Designing a nanobody against a Nitrososphaera response regulator

The target comes from a Nitrososphaera response regulator with CheY-like receiver, AAA-type ATPase and DNA-binding domains.

Target sequence: MRILVAEDESNILLMYKIFLEGEGHDVITSRDGIECVEQYELWNQKNLPFDVVMMDYRMPKMDGRDAAKRILAIHPGQTIVMITAYSKELEGLFSGIEEIQVLQKPFELDSLLELLKSVYERKRSQPTSSLT

Starting nanobody binder, numbered sequentially: QVQLVESGGGLVQAGDSLRLACAASGITSRLFSMGWFRQAPGKEREYIARIIVYVNFQYYADSVKGRYTISRDNAKNTAYLQMNSLKPEDTANYYCAAAKLVSFEPKESAFNYWGQGTQVTVSS

The two are predicted to dock like this:
Amino acid sequence: MRILVAEDESNILLMYKIFLEGEGHDVITSRDGIECVEQYELWNQKNLPFDVVMMDYRMPKMDGRDAAKRILAIHPGQTIVMITAYSKELEGLFSGIEEIQVLQKPFELDSLLELLKSVYERKRSQPTSSLT
Amino acid sequence: QVQLVESGGGLVQAGDSLRLACAASGITSRLFSMGWFRQAPGKEREYIARIIVYVNFQYYADSVKGRYTISRDNAKNTAYLQMNSLKPEDTANYYCAAAKLVSFEPKESAFNYWGQGTQVTVSS
């Protein structure tokens, strides 16, 4: 799959890139929410859309909530994996938004892979979707 | 079932070097990191070092920086702790730990699996 990853900590971002590329994915990286939205727009204009946008909830300049809102305004059906620590203030924040799937920290790498596999299989099994 | 087996402990003199190994077996899912802790008699277990599997990043407690080196062999799921310039205060039971959880925090709760420990004794 084509994956856009947004993470402000360079070591963590590099870990995601190496891991996901090792699993056979194409990975584009960004270091904050603004860069994430800019990369999203750029690649959509090139007709190379992302299958998944992975983002940390807390990022500088623009957090994952605001970045997700902008992305869904551009493409309402975009699958987003939101990576967040547990907080009472965030409890249920993304409830009812089917496009946003929450991955709670700390998590196992295999949980990320299972989530990505379920996203891929769901997209292949949707019978009436227009594909670009 | 994940099992961690430490080896290489023993009795050495101050100034000596020692290399510990931790072999991981029974792994049914990916490890994120491997690390070392130690517990001196009458003291709390102390974080020593960690290596992140996929990016080969090493983290060290201040008490051992410059003297200890963590490394690993990906093919064998084995981590090594090279301990140089050993001091009597390094005497402890050394525990290997491994984590599946993506966490960079230097604490016991970040690790899923533990070895039984190997004793290192440094005489003066």

All structures and binding outcomes here are computed predictions, not measurements.

1. In the starting binder, F57 in CDR2 rests on target L14, and L101 in CDR3 lies against target P106 and F107. Do F57D and L101F together strengthen binding? No, predicted binding gets weaker, so the starting design stays. D57 only grazes target N11, to which binder Y59 now hydrogen-bonds, while F101 keeps both neighbors and adds target E108. Lost hydrophobic contact at 57 or an awkwardly large ring at 101 could be responsible.

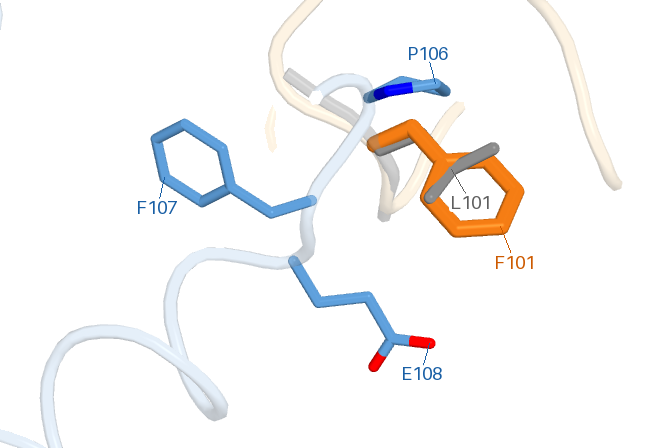
Binder edit L101F beside target P106, F107 and E108, with the old side chain gray, the new one orange and target residues blue. Throughout, dashed lines are the polar contacts of just the one model drawn; the text counts only contacts that most of the models share.

2. Binder V55 in CDR2 touches the target's helical M15 and I18, while binder A99 has no steady contact. What happens if we go with V55I and A99S? Predicted binding improves, and both edits carry forward. I55 lies against target N11, L14 and M15, and S99 still has no steady partner. Binder F104 gains target N11, while binder R30 loses a backbone hydrogen bond to target D110. The larger isoleucine probably fits the helix better, though S99 may help indirectly.

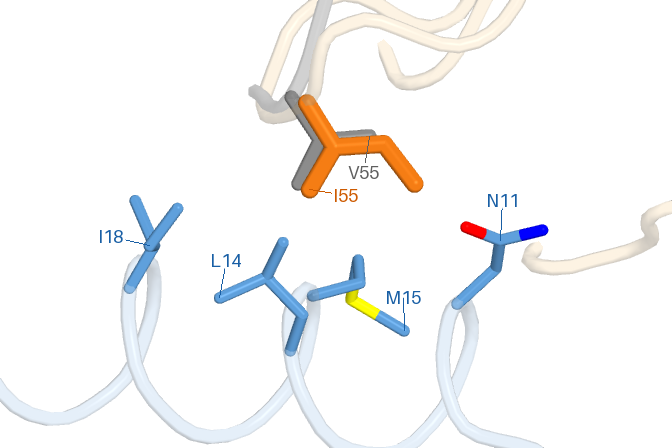
V55I among target N11, L14, M15 and I18.

3. Binder F57 now touches target N11. In CDR3, V102 contacts target F107 and L109 and makes a backbone-to-backbone hydrogen bond with that F107. Do F57R and V102H hold the target more firmly than the best design so far? No, far less firmly in the prediction, and both are dropped. Binder R57 and Y59 hydrogen-bond to target N11. H102 keeps valine's contacts, adds target M15 and hydrogen-bonds to target Y16. A bulkier, polar group in this largely hydrophobic spot may cost more than the new bonds repay.

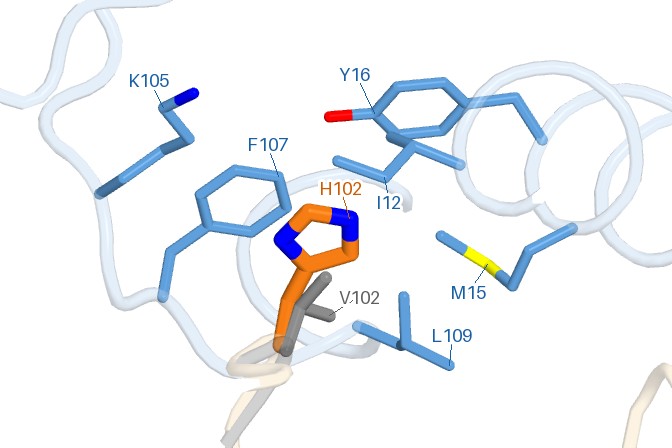
V102H with target M15, Y16, F107 and L109.

4. Binder Y54 in CDR2 leans on target F19 and L109, and binder L101 on target F107. Is a colleague right to expect poorer binding from Y54V with L101I? No, predicted binding is comparable, and the best design so far stands. V54 keeps both partners, while I101 shifts to target P106. This suggests that position 54 can manage without an aromatic ring or hydroxyl.

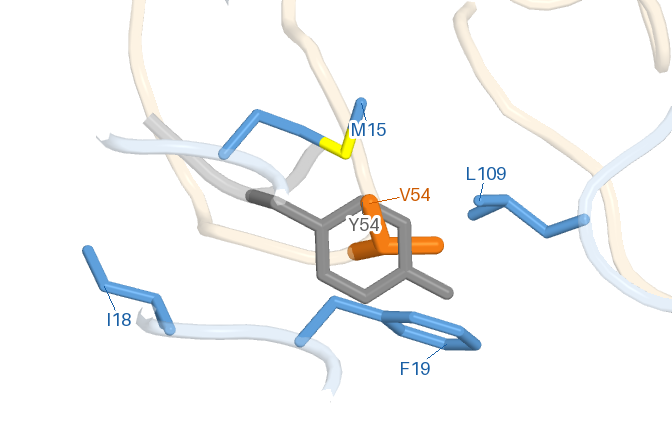
Y54V near target M15, I18, F19 and L109.

5. Binder F57 still meets target N11, and binder V102 sits against target F107 and L109. Is F57Q with V102Y an upgrade? No, it is a large predicted downgrade and is discarded. No reliable bound arrangement emerges, so the new contacts are unknown. Tyrosine may be too large for the space valine fills.

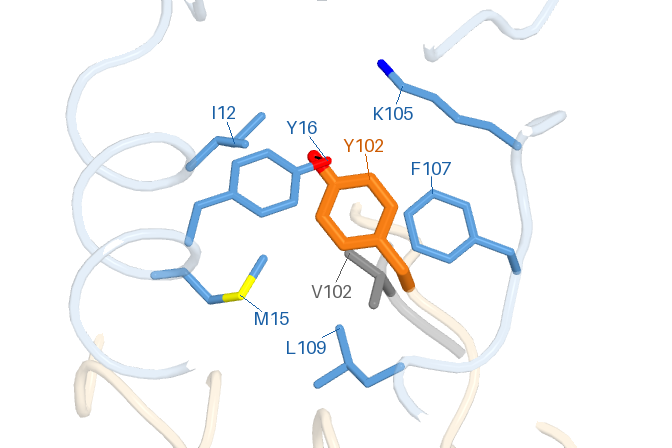
V102Y with target I12, M15, Y16, F107 and L109.

6. In CDR3, K100 touches E108 in a target loop, and binder L101 touches neighboring target F107. Would ordering K100R with L101V give a better binder? No, a worse one is predicted, so neither edit stays. R100 keeps target E108 and adds a backbone hydrogen bond with target L109 and a salt bridge with target D110. V101, however, only skims the loop. Its shorter reach may outweigh those gains, though the effects cannot be separated.

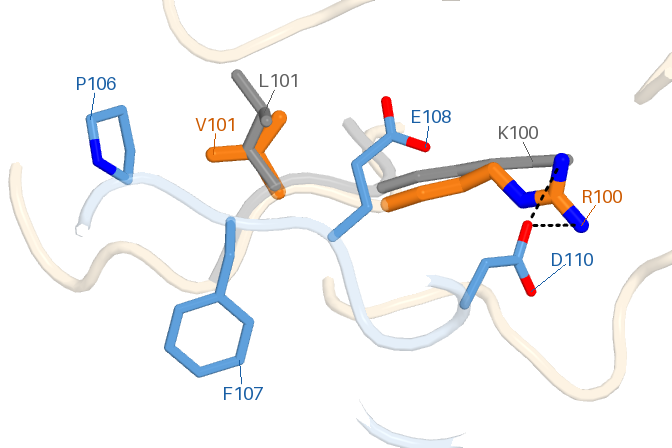
K100R and L101V alongside target P106, F107, E108 and D110.

7. Binder F32 in CDR1 contacts target M15, and binder K100 contacts target E108. Do F32L and K100P strengthen binding? No, computed binding weakens, and the pair is set aside. Both new residues keep those partners. Binder S29 gains a hydrogen bond to target E108, but binder R30 loses target L113. Leucine may fill less space than the ring did, or proline may strain CDR3 while removing a useful positive charge.

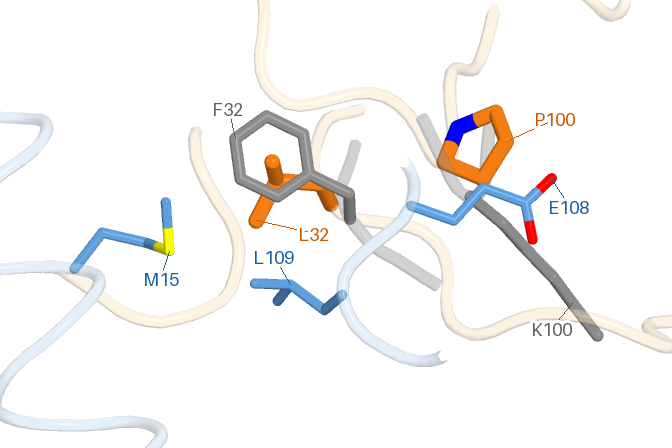
K100P and F32L with target M15, E108 and L109.

8. Binder K100 lies against target E108, which binder N112 just brushes. What happens with K100Y and N112H? Predicted binding gets weaker, and neither is kept. Y100 still touches target E108, H112 has no lasting contact, and binder S29 hydrogen-bonds to target D110. Losing a positive charge beside these acids may hurt, although charge alone cannot explain the earlier arginine design.

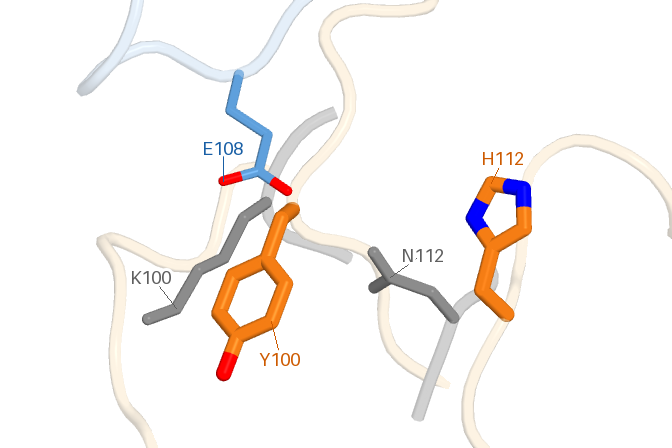
K100Y and N112H around target E108.

9. Binder V53 in CDR2 has no steady contact, while F104 in CDR3 rests on target N11 and I12. Might V53I and F104L leave the target more firmly bound? Yes, more firmly by prediction, making this the best design so far. L104 contacts target E9 and I12, and I53 still has no steady partner. Binder F32 gains target I12, binder Y54 gains target M15, and binder Y59 hydrogen-bonds to target N11. The smaller leucine may let the loops settle closer, though I53 could contribute from within.

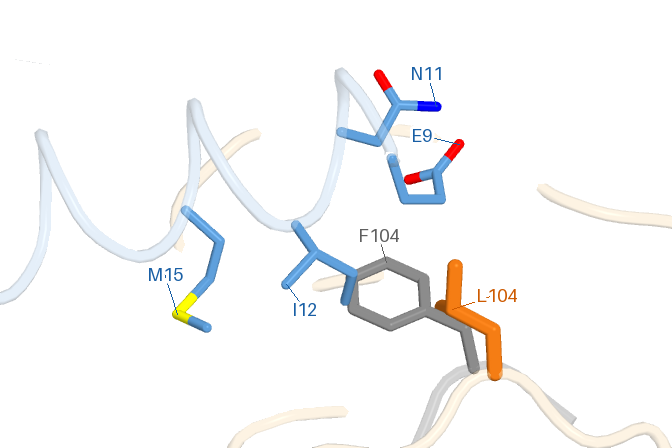
F104L beside target E9, N11, I12 and M15.

10. Binder V102 now nestles among target I12, M15, F107 and L109, and binder L104 meets target E9 and I12. Is it true, as a colleague thinks, that V102E with L104I binds more poorly? Yes, predicted binding is far weaker, and both are rejected. E102 keeps the backbone bond and hydrogen-bonds to target Y16, but loses target M15 and L109. I104 scarcely reaches leucine's partners. Burying a charge among hydrophobic groups is a likely penalty.

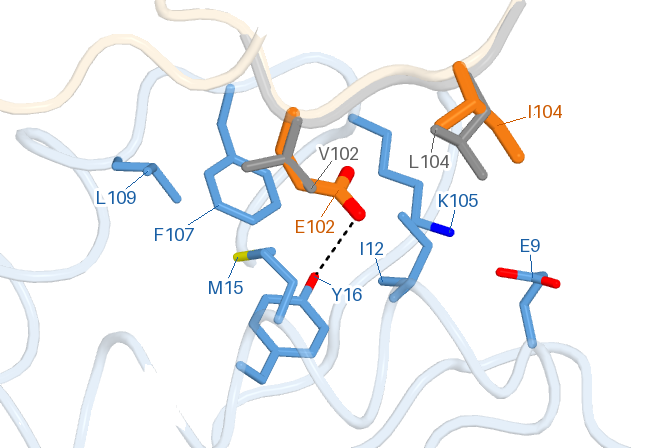
V102E and L104I with target E9, I12, Y16 and F107.

11. Binder F32 touches target I12 and M15, and binder L104 touches target E9 and I12. Is F32Y with L104W an upgrade? No, it is a steep computed downgrade and goes no further. Y32 trades target I12 for L109, and W104 trades target E9 for N11. Binder Y54, Y59 and V102 each lose a contact too. The added bulk plausibly undoes the close fit around target I12.

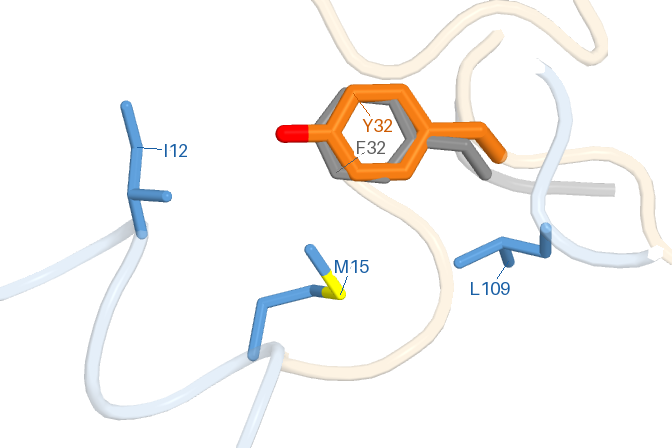
F32Y near target I12, M15 and L109.

12. Binder Y54 contacts target M15, F19 and L109, and binder F57 contacts target N11. Would ordering Y54I with F57K give a better binder? Yes, a better one is predicted, and it becomes the best design so far. I54 lies on target M15, I18 and F19, while K57 retains target N11. Branched isoleucine may suit this hydrophobic helix face, and lysine may complement the target's overall acidity, but neither edit is tested alone.

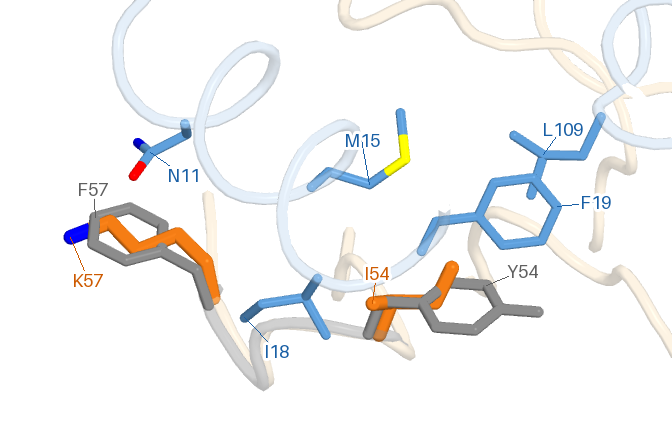
Y54I and F57K with target N11, M15, I18, F19 and L109.

13. Binder R30 in CDR1 stretches across target F19, L109 and L113 and forms salt bridges with target E23 and D110. Binder S103 grazes target P106. Do R30D and S103L strengthen binding? No, modelled binding gets much weaker, so both are dropped. D30 touches only target D110, placing like charges together. L103 rests on target P106, while binder L104 loses target E9. Replacing the salt bridges with repulsion is the likeliest cause.

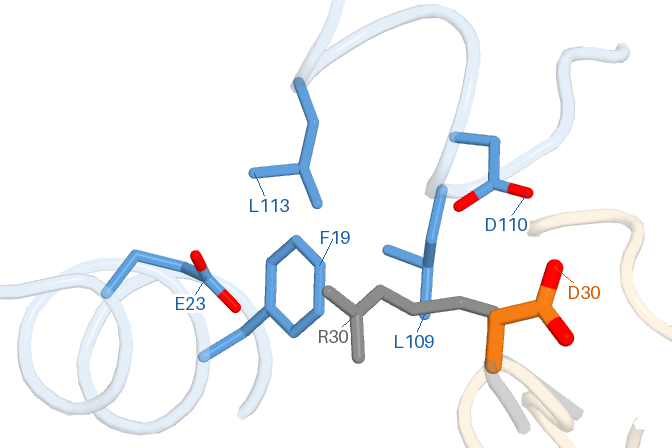
R30D among target F19, E23, L109, D110 and L113.

14. Binder F32 sits on target I12 and M15, and binder L104 on target E9 and I12. What happens if we choose F32D and L104M? Predicted binding falls sharply, and neither carries forward. D32 makes only glancing contact with target M15 and L109, and M104 keeps just target I12. Binder K57 gains a hydrogen bond to target N11, which probably cannot offset exchanging a hydrophobic ring for a short acid.

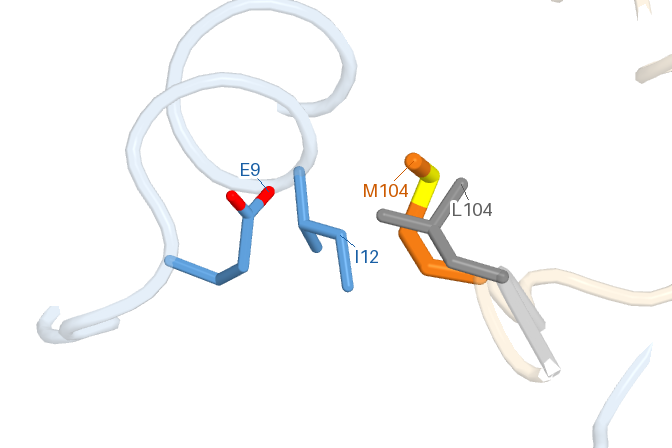
L104M next to target E9 and I12.

15. Neither E105 nor A110 in the binder's CDR3 steadily touches the target. Do E105D and A110L leave it more firmly bound? No, about as firmly in the prediction, so the best design so far remains. D105 has no steady partner, and L110 only brushes target P106. Binder K100 gains a salt bridge with target E108, while binder F32 loses target I12. Both edited positions seem too peripheral to matter much.

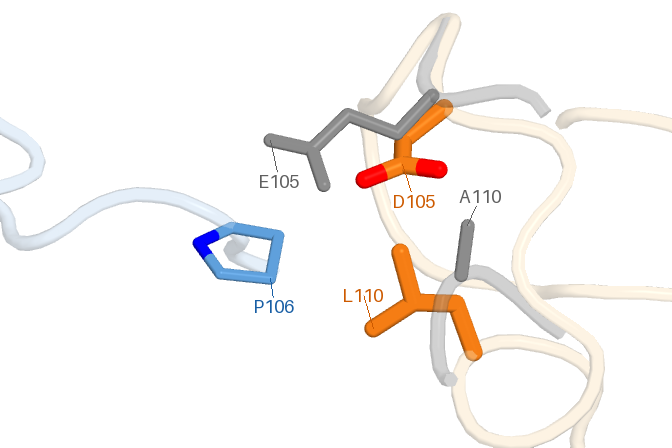
A110L and E105D with target P106.

16. Binder R30 bridges target E23 and D110 over the nearby hydrophobic residues, and binder L101 contacts target P106 and F107. Is a colleague right that R30Y with L101P binds more poorly? Yes, far more poorly by prediction, and the pair is discarded. The modelled complex is too uncertain to show contacts. Tyrosine cannot form arginine's salt bridges, and proline may distort the backbone beside binder V102, so either could explain the loss.

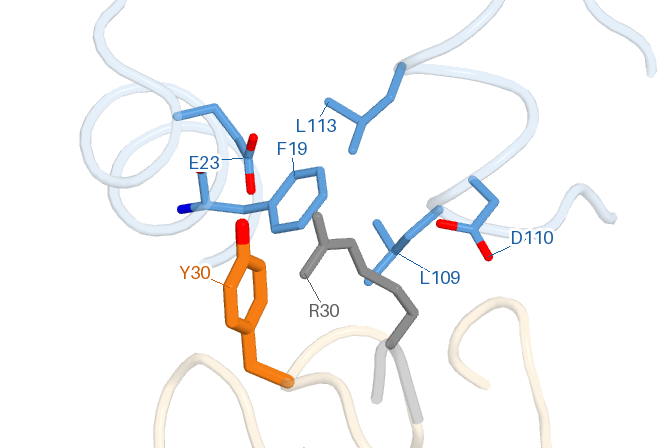
R30Y laid onto the earlier design's pose, with target F19, E23, L109, D110 and L113.

The overall best is design 12, which carries V53I, Y54I, V55I, F57K, A99S and F104L. Its interface is confidently modelled, and it is predicted to bind far better than the start.

Final sequence: QVQLVESGGGLVQAGDSLRLACAASGITSRLFSMGWFRQAPGKEREYIARIIIIINKQYYADSVKGRYTISRDNAKNTAYLQMNSLKPEDTANYYCAASKLVSLEPKESAFNYWGQGTQVTVSS

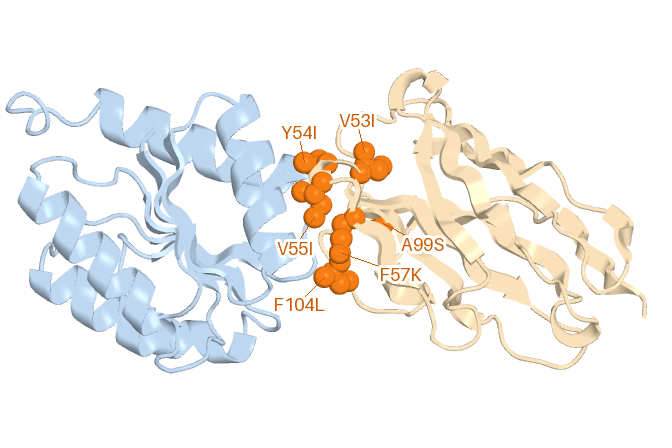
The whole final complex, with the target pale blue, the binder pale orange and side chains that differ from the start as orange spheres.

The predictions favor a binder that covers the target's hydrophobic helix face, from I12 to F19, with F32 and aliphatic side chains at 54, 55 and 104. They favor a small hydrophobic valine at binder position 102, backbone-bonded to target F107, with leucine or perhaps isoleucine at 101. Around this core, they favor binder R30 reaching target E23 and D110, binder K100 beside target E108, and binder K57 and Y59 at target N11.

Because the edits come in pairs, these individual preferences remain inferences. The predictions disfavor designs with acids at binder positions 30, 32, 57 or 102, rings at 102, extra bulk at 32 and 104, or proline at 100 or 101. A snug hydrophobic fit with complementary charges appears to count for more here than additional hydrogen bonds.